Side-chain replacements in an antibody Fv modelled against an archaeal LSM domain

The starting design was an antibody Fv set against the strands and neighbouring loops of an LSM domain-containing protein from Euryarchaeota. All structures and binding effects described here were computed, and none was measured.

Target sequence: MPAKRKYWDEFERNLGKLVEVHTFDGKVYRGFLSSYEEKHGNIYLERVKEKREIDGEERFEVVEGVGIAFRGHNVTRIIFLER

Starting design: VH: QVQLTESGPGLVAPSQSLSITCTVSGFSLTSYRDHWVRQPPGKGLEWLVVIGSSGSTHYNSALKSRLSISKDNSKSQVFLKMNSLQTDDTAMYYCARQFMDMYWGQGTTLTVSS VL: DIELTQSPATLSVTPGDSVSLSCRASQSVSQMLHWYQQKSHESPRLLIKYTDFRASGIPSRFSGSGSGTDFTLSINSVETEDFGMYFCQQSQQSPYTFGGGTKLEIK

Computed backbone of the complex, before any changes:
């Protein structure tokens, strides 16, 4: 399998699952992978929580709205949390 | 509305094989996973196997030698086969489709008895 | 295989009580822990996915918490329709095992 196709196969297997997205501004998000777009690497998450540090503890806080569309060039990594 | 319906033989003799069909309707998405889960009478749930929309499979290792899963996307059907049935395979058998949430069928009873 | 141990085996409560059900994993499942309700003669129903996300249509009186190996399902102000079996399931690694269940019954 071409390396590029193998990369996108993991996105396909994780549709509807909880994933973690890191962006260039250092923010970290968790949400359900609802869709992705291969050409530009755009990623759509629903029911998103953003990692915050509160009183020295890390917590994921609800981000209001339907979800977040991440522009591919702003994403540094995605972590597939479920095997 | 999404509906899953299991159909199977009901009663099977020991050493025979089980074939169960799950038919899915009201689901238009192309990316999902289908699970089989069983529940012996009065007991808990046992996960059996999953098949992805692309055909990838993962089996419960304790049962892998006796299980096979396949599907027919054109008919929206998923098939479970289990060989070498014994009386302790008697259970309710459920199919479930996973995408965001889980959609369960009503189940079909298998009794393994001579 | 990851073993899930649910406790207690049975909870007897009066409608209006608040309860907590425990699920303990034999090794870390991170956040990959889900809760199901099963009423007599019915299919399982997903309540909570990934530790603390309510599934679609689930009342806000149901909530989940925990991480790693210790997880809790909480029901604030139990209603008569809540009596039945509750199962946890992990999806961290195959086989995606279930716990043995907790029976919630009327006192």
């Amino acid at each position: 399998m071409p390396a590029k196709r193998k990369y996108w196969d993991e996105f396909e297997r994780n549709l509807g699952k909880l994933v973690e997205v890191h962006t260039f501004d250092g923010k970290v998000y968790r949400g359900f992978l609802s869709s992705y777009e291969e050409k530009h690497g755009n990623i759509y998450l629903e029911r998103v929580k953003e990692k915050r540090e509160i009183d020295g503890e890390e917590r994921f806080e609800v981000v209001e709205g339907v979800g977040i569309a991440f522009r591919g060039h702003n994403v540094t990594r995605i972590i597939f949390l479920e095997r | 509305q999404v509906q899953l319906t299991e159909s199977g033989p009901g009663l099977v003799a020991p050493s025979q094989s089980l074939s169960i069909t799950c038919t899915v309707s009201g689901f238009s998405l192309t990316s999902y996973r289908d699970h089989w889960v069983r529940q012996p009478p009065g007991k808990g749930l046992e996960w059996l196997v999953v098949i992805g929309s692309s055909g990838s499979t993962h089996y419960n290792s304790a049962l892998k030698s006796r299980l096979s899963i396949s599907k027919d996307n054109s008919k929206s059907q998923v098939f479970l086969k289990m060989n070498s049935l014994q009386t302790d395979d008697t259970a309710m058998y459920y199919c479930a489709r996973q995408f965001m949430d889980m959609y369960w069928g009503q189940g079909t009873t298998l009794t393994v008895s001579s | 295989d990851i073993e899930l141990t649910q406790s207690p085996a049975t909870l007897s409560v009066t409608p209006g009580d608040s309860v907590s059900l425990s699920c303990r994993a034999s090794q870390s499942v991170s956040q990959m822990l889900h809760w199901y309700q099963q009423k007599s003669h019915e299919s399982p129903r997903l309540l909570i996915k990934y530790t603390d996300f309510r599934a679609s249509g689930i009342p806000s009186r149901f909530s989940g918490s925990g991480s790693g190996t210790d997880f809790t399902l909480s029901i604030n102000s139990v209603e008569t329709e809540d009596f039945g079996m509750y199962f946890c399931q992990q999806s961290q690694q195959s086989p995606y095992t279930f716990g043995g269940g907790t029976k919630l019954e009327i006192k």

Numbering runs sequentially along each chain, without an antibody scheme. H: and L: mark the binder's heavy and light chains, and target residues have no prefix.

The light chain's CDR-L2 laid L:Tyr50 and L:Phe53 over a hydrophobic strand patch formed by Leu18 and Phe32, with L:Asp52 reaching Lys49 alongside. CDR-L1 and CDR-L3 met the target's C-terminal tail, Leu81 to Arg83. The heavy chain covered Leu15 and Gly16, and its CDR-H3 also reached Phe32. This was the initial working design.

The first replacement, L:D52H, put histidine in place of the aspartate that formed a salt bridge with Lys49. Against the working design, the predicted outcome was a large loss of binding. The variant could not be placed reliably on the target. Histidine is bulkier and mostly uncharged, so losing the charge pair was the likely cause. The aspartate stayed.

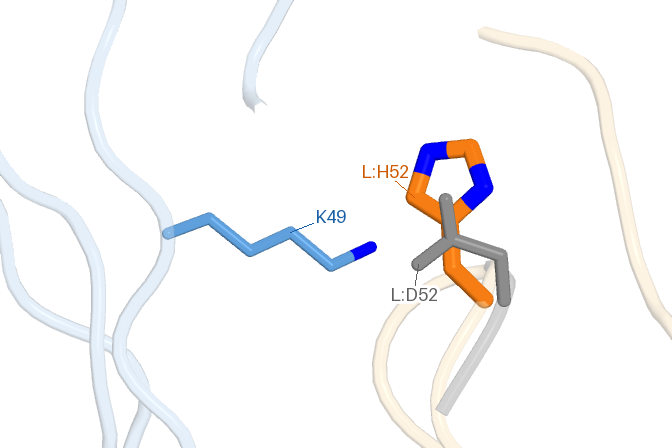
L:D52H laid onto the earlier design's pose beside Lys49, with the old side chain gray, the new one orange and target residues blue. The close-ups each come from a single predicted structure, whose polar contacts are dashed; the text goes by what most predictions agree on, which may be fewer bonds.

L:F53I changed the ring that lay against Leu18, Phe32, Arg47 and Lys49. The change hurt predicted binding and was dropped. No dependable pose emerged, but a short, branched isoleucine probably could not cover the surface that a flat ring had spanned.

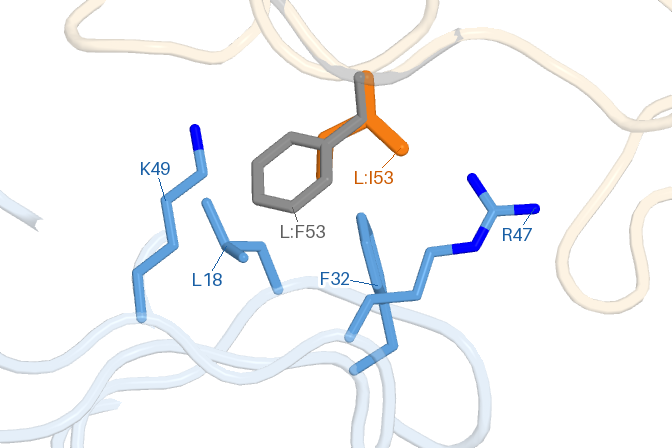
L:F53I laid onto the earlier design's pose, with Leu18, Phe32, Arg47 and Lys49.

L:K49R altered a framework lysine that touched Phe32 and sat near the like charge of Arg47. On this prediction, arginine would make binding weaker, so lysine was kept. The new contacts were uncertain; a bulkier positive group may have been harder to accommodate beside Arg47.

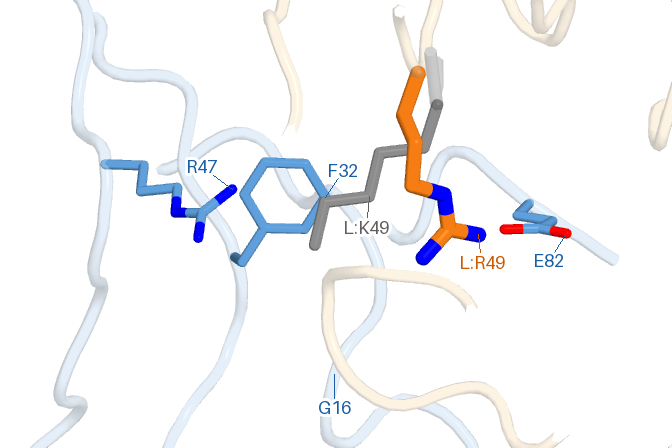
L:K49R with Gly16, Phe32, Arg47 and Glu82.

H:M100A shortened the CDR-H3 methionine that rested on Gly16 and Phe32. Its computed effect on binding was strongly unfavorable, and methionine remained. The complex had no well-defined arrangement. Alanine presumably left a gap where the long, flexible side chain had reached the hydrophobic patch.

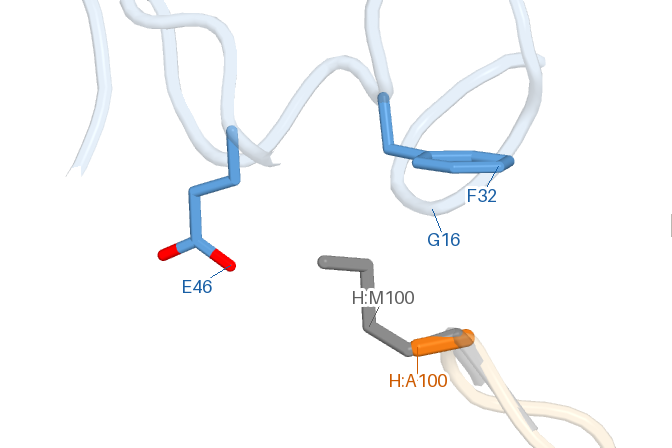
H:M100A laid onto the earlier design's pose, with Gly16, Phe32 and Glu46.

H:M100S/L:Q31Y changed that same methionine along with the CDR-L1 glutamine that hydrogen-bonded to Arg30. Predicted affinity went down, and neither replacement was retained. There was no trustworthy pose to inspect. Losing the methionine's packing would fit the alanine result, although the effects of serine and tyrosine could not be separated.

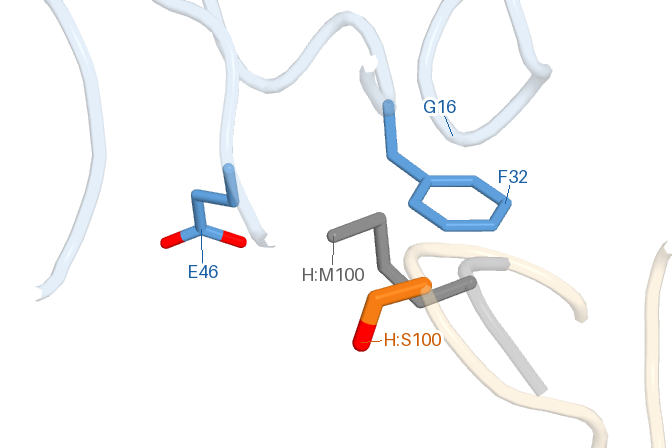
H:M100S with Gly16, Phe32 and Glu46.

In CDR-H1, H:S31N replaced a serine that hydrogen-bonded to the backbone of the helix residue Glu12 and touched Leu15. The modelled outcome was a loss of binding relative to the working design, which stood. The variant's placement was unresolved, but asparagine may have been too large for a site where a small hydroxyl approached the backbone.

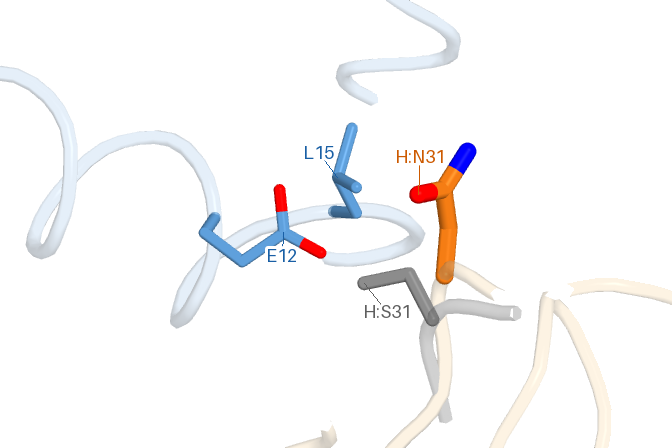
H:S31N with Glu12 and Leu15.

H:F99S/L:Y50M exchanged two aromatics. H:Phe99 had leaned on Leu15, while L:Tyr50 had packed against Leu18, Phe32 and Glu82 and hydrogen-bonded to that glutamate. The pair hurt predicted binding and was set aside. No reliable complex was obtained. Lost ring packing and the missing hydroxyl were plausible causes, though neither replacement could be blamed individually.

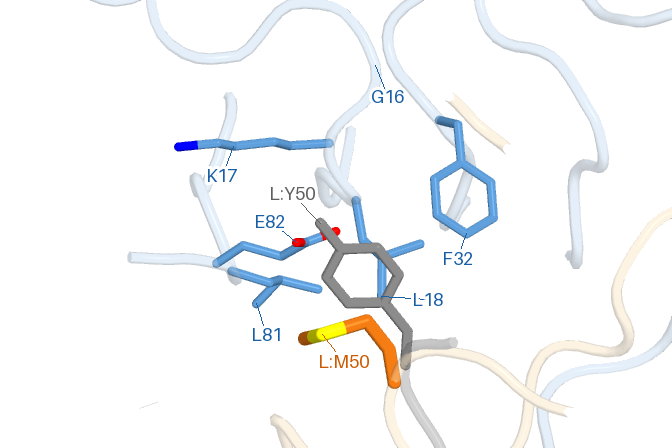
L:Y50M with Gly16, Lys17, Leu18, Phe32, Leu81 and Glu82.

L:R54N changed a CDR-L2 arginine whose backbone hydrogen-bonded to Arg47. By the prediction, binding would be about the same, and the working design kept arginine. Asparagine made the same backbone bond, suggesting that the side chain contributed little.

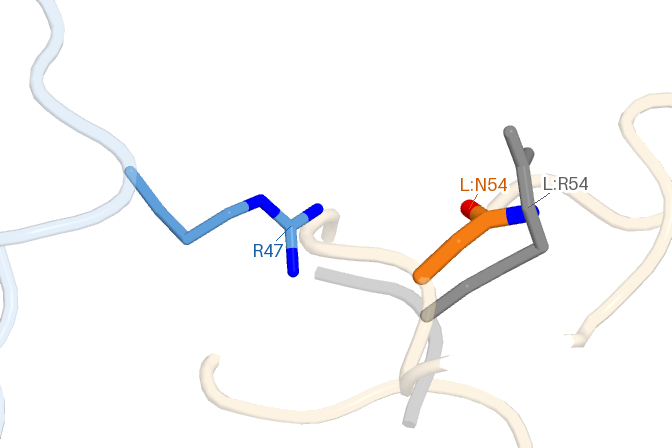
L:R54N with Arg47.

Further along that loop, L:S56K replaced a serine with no persistent target contact. The computed effect on binding was unfavorable, so serine stayed. With no settled pose, contacts could not explain the result, though extra positive charge near Arg47 was one possibility.

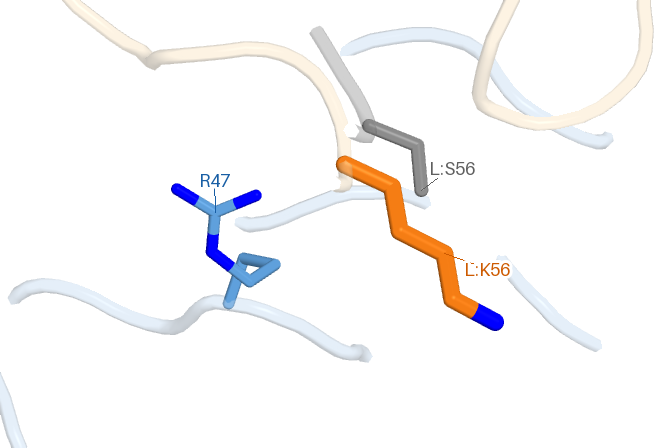
L:S56K with Arg47.

H:F99Y/L:Q31I added a hydroxyl to the ring on Leu15 and put isoleucine in place of the glutamine bonded to Arg30. Predicted affinity went up, and this became the working design. H:Tyr99 now covered Gly16 as well as Leu15, while L:Ile31 only grazed Leu18, Arg30 and Leu81. A hydrogen bond appeared between the backbones of H:Met100 and Gly16, and the backbone of L:Asp52 bonded to Lys49. Meanwhile L:Phe53 lost contact with Arg47, and L:Ser91 lost its hydrogen bond to Glu82. A closer fit of CDR-H3 around Gly16 may have helped, but the credit belonged to the pair.

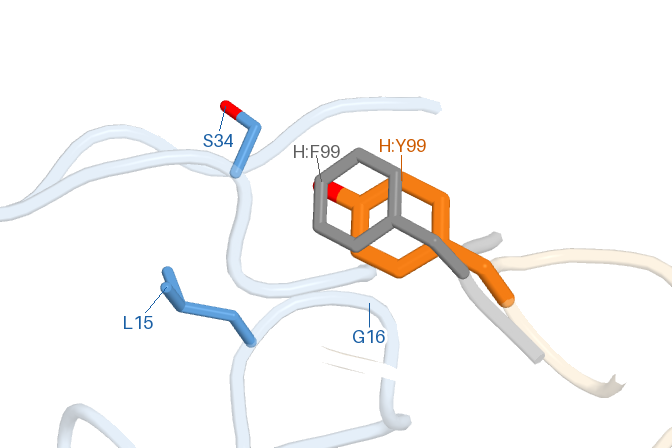
H:F99Y with Leu15, Gly16 and Ser34.

On that background, L:R54L revisited the arginine with the backbone bond to Arg47. The predicted binding outcome was a wash, and leucine was not adopted. It merely brushed Arg47, without the hydrogen bond, while L:Phe53 picked up Arg30. Taken with the asparagine design, this suggested that neither the side chain nor its backbone bond mattered much.

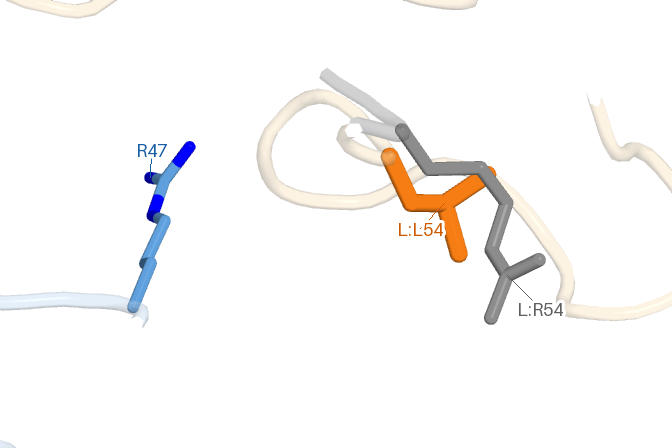
L:R54L with Arg47.

H:L29H changed a CDR-H1 leucine that had no lasting contact with the target. The change was neutral for modelled binding and was not carried forward. Histidine made no regular contact either, probably because the position lay outside the interface.

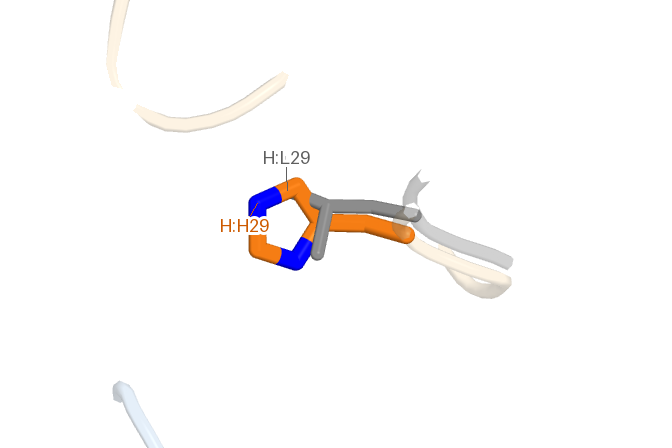
H:L29H, with no target residue close enough to be drawn.

L:M32L replaced a CDR-L1 methionine that, in the working design, lay against Leu81. On this prediction binding would be stronger, and the replacement joined the working design. Leucine touched both Leu81 and Glu82. Across the interface, H:Arg33 gained hydrogen bonds to the backbones of Arg13 and Leu15 and packed against Lys17, while the recently acquired backbone bonds of H:Met100 and L:Asp52 disappeared. The less flexible leucine may have seated the tail better, though the distant shifts made a purely local explanation uncertain.

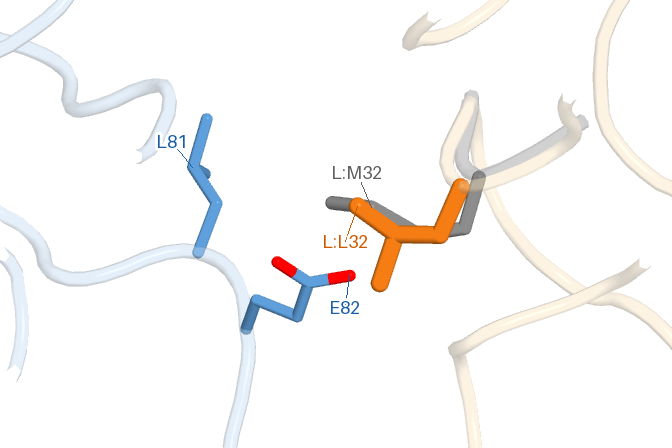
L:M32L with Leu81 and Glu82.

H:Q98E introduced a negative charge at a CDR-H3 glutamine that did not consistently touch the target. The computed effect on binding was favorable, and this became the working design. The glutamate itself lay near the like charge of Glu82, which did not explain a gain. Its neighbours offered more: H:Asp101 formed a salt bridge with Arg47, and H:Met100 regained its backbone bond to Gly16 and reached Glu46. H:Arg33 gave up its bonds to Arg13 and Leu15, and L:Lys49 left Phe32. The benefit was probably indirect, through the way CDR-H3 settled.

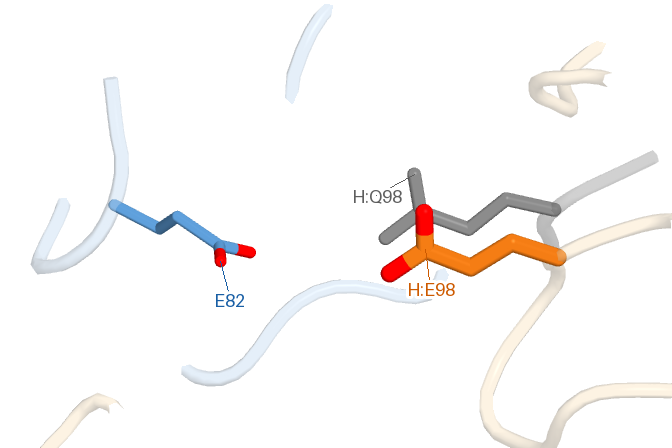
H:Q98E with Glu82.

L:F53L replaced the ring that by then covered Leu18, Arg30, Phe32 and Lys49. Predicted affinity fell sharply, and phenylalanine was kept. Leucine still touched Leu18, Phe32 and Lys49 but missed Arg30, and the backbone bond from L:Asp52 to Lys49 was lost. As with isoleucine, hydrophobic character alone seemed unable to stand in for the ring's breadth.

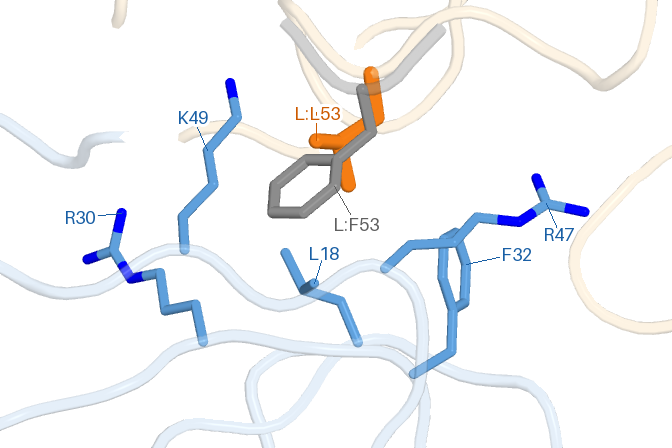
L:F53L with Leu18, Arg30, Phe32, Arg47 and Lys49.

The best design overall was H:Q98E/H:F99Y/L:Q31I/L:M32L. It was predicted to bind far better than the start, and its interface was modelled with confidence.

Final design: VH: QVQLTESGPGLVAPSQSLSITCTVSGFSLTSYRDHWVRQPPGKGLEWLVVIGSSGSTHYNSALKSRLSISKDNSKSQVFLKMNSLQTDDTAMYYCAREYMDMYWGQGTTLTVSS VL: DIELTQSPATLSVTPGDSVSLSCRASQSVSILLHWYQQKSHESPRLLIKYTDFRASGIPSRFSGSGSGTDFTLSINSVETEDFGMYFCQQSQQSPYTFGGGTKLEIK

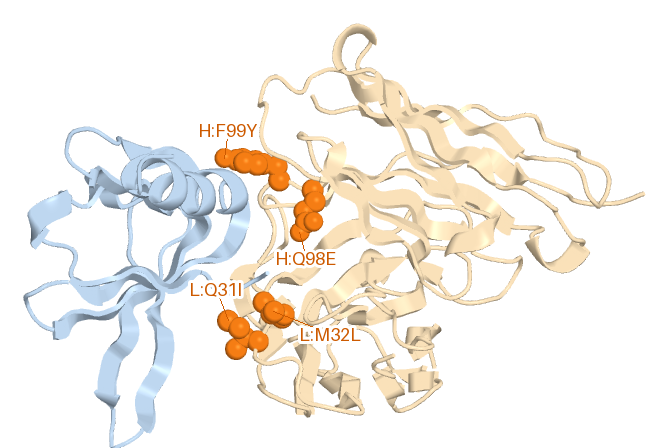
The whole final complex, with the target pale blue, the binder pale orange and the side chains that differ from the start as orange spheres.

For this target, the predictions favored broad coverage of Leu18 and Phe32 by aromatic rings at L:Tyr50 and L:Phe53 and a long hydrophobic side chain at H:Met100. Single replacements supported the phenylalanine and methionine, whereas the tyrosine, which also bonded to Glu82, was changed only in a pair. Around that core they favored acids facing the target's basic residues, L:Asp52 at Lys49 and, judging from contacts alone, H:Asp101 at Arg47. They also preferred a small H:Ser31 by Glu12, L:Leu32 at the tail, H:Glu98 within CDR-H3, and an aromatic H:Tyr99 over Leu15 and Gly16 in company with L:Ile31.

The changes to avoid, on these predictions, were trading L:Phe53 for an aliphatic residue, shortening H:Met100, removing the charge of L:Asp52, enlarging H:Ser31, and placing larger or additional positive groups near Arg47. L:Arg54 and H:Leu29 tolerated the replacements tried, with no predicted gain.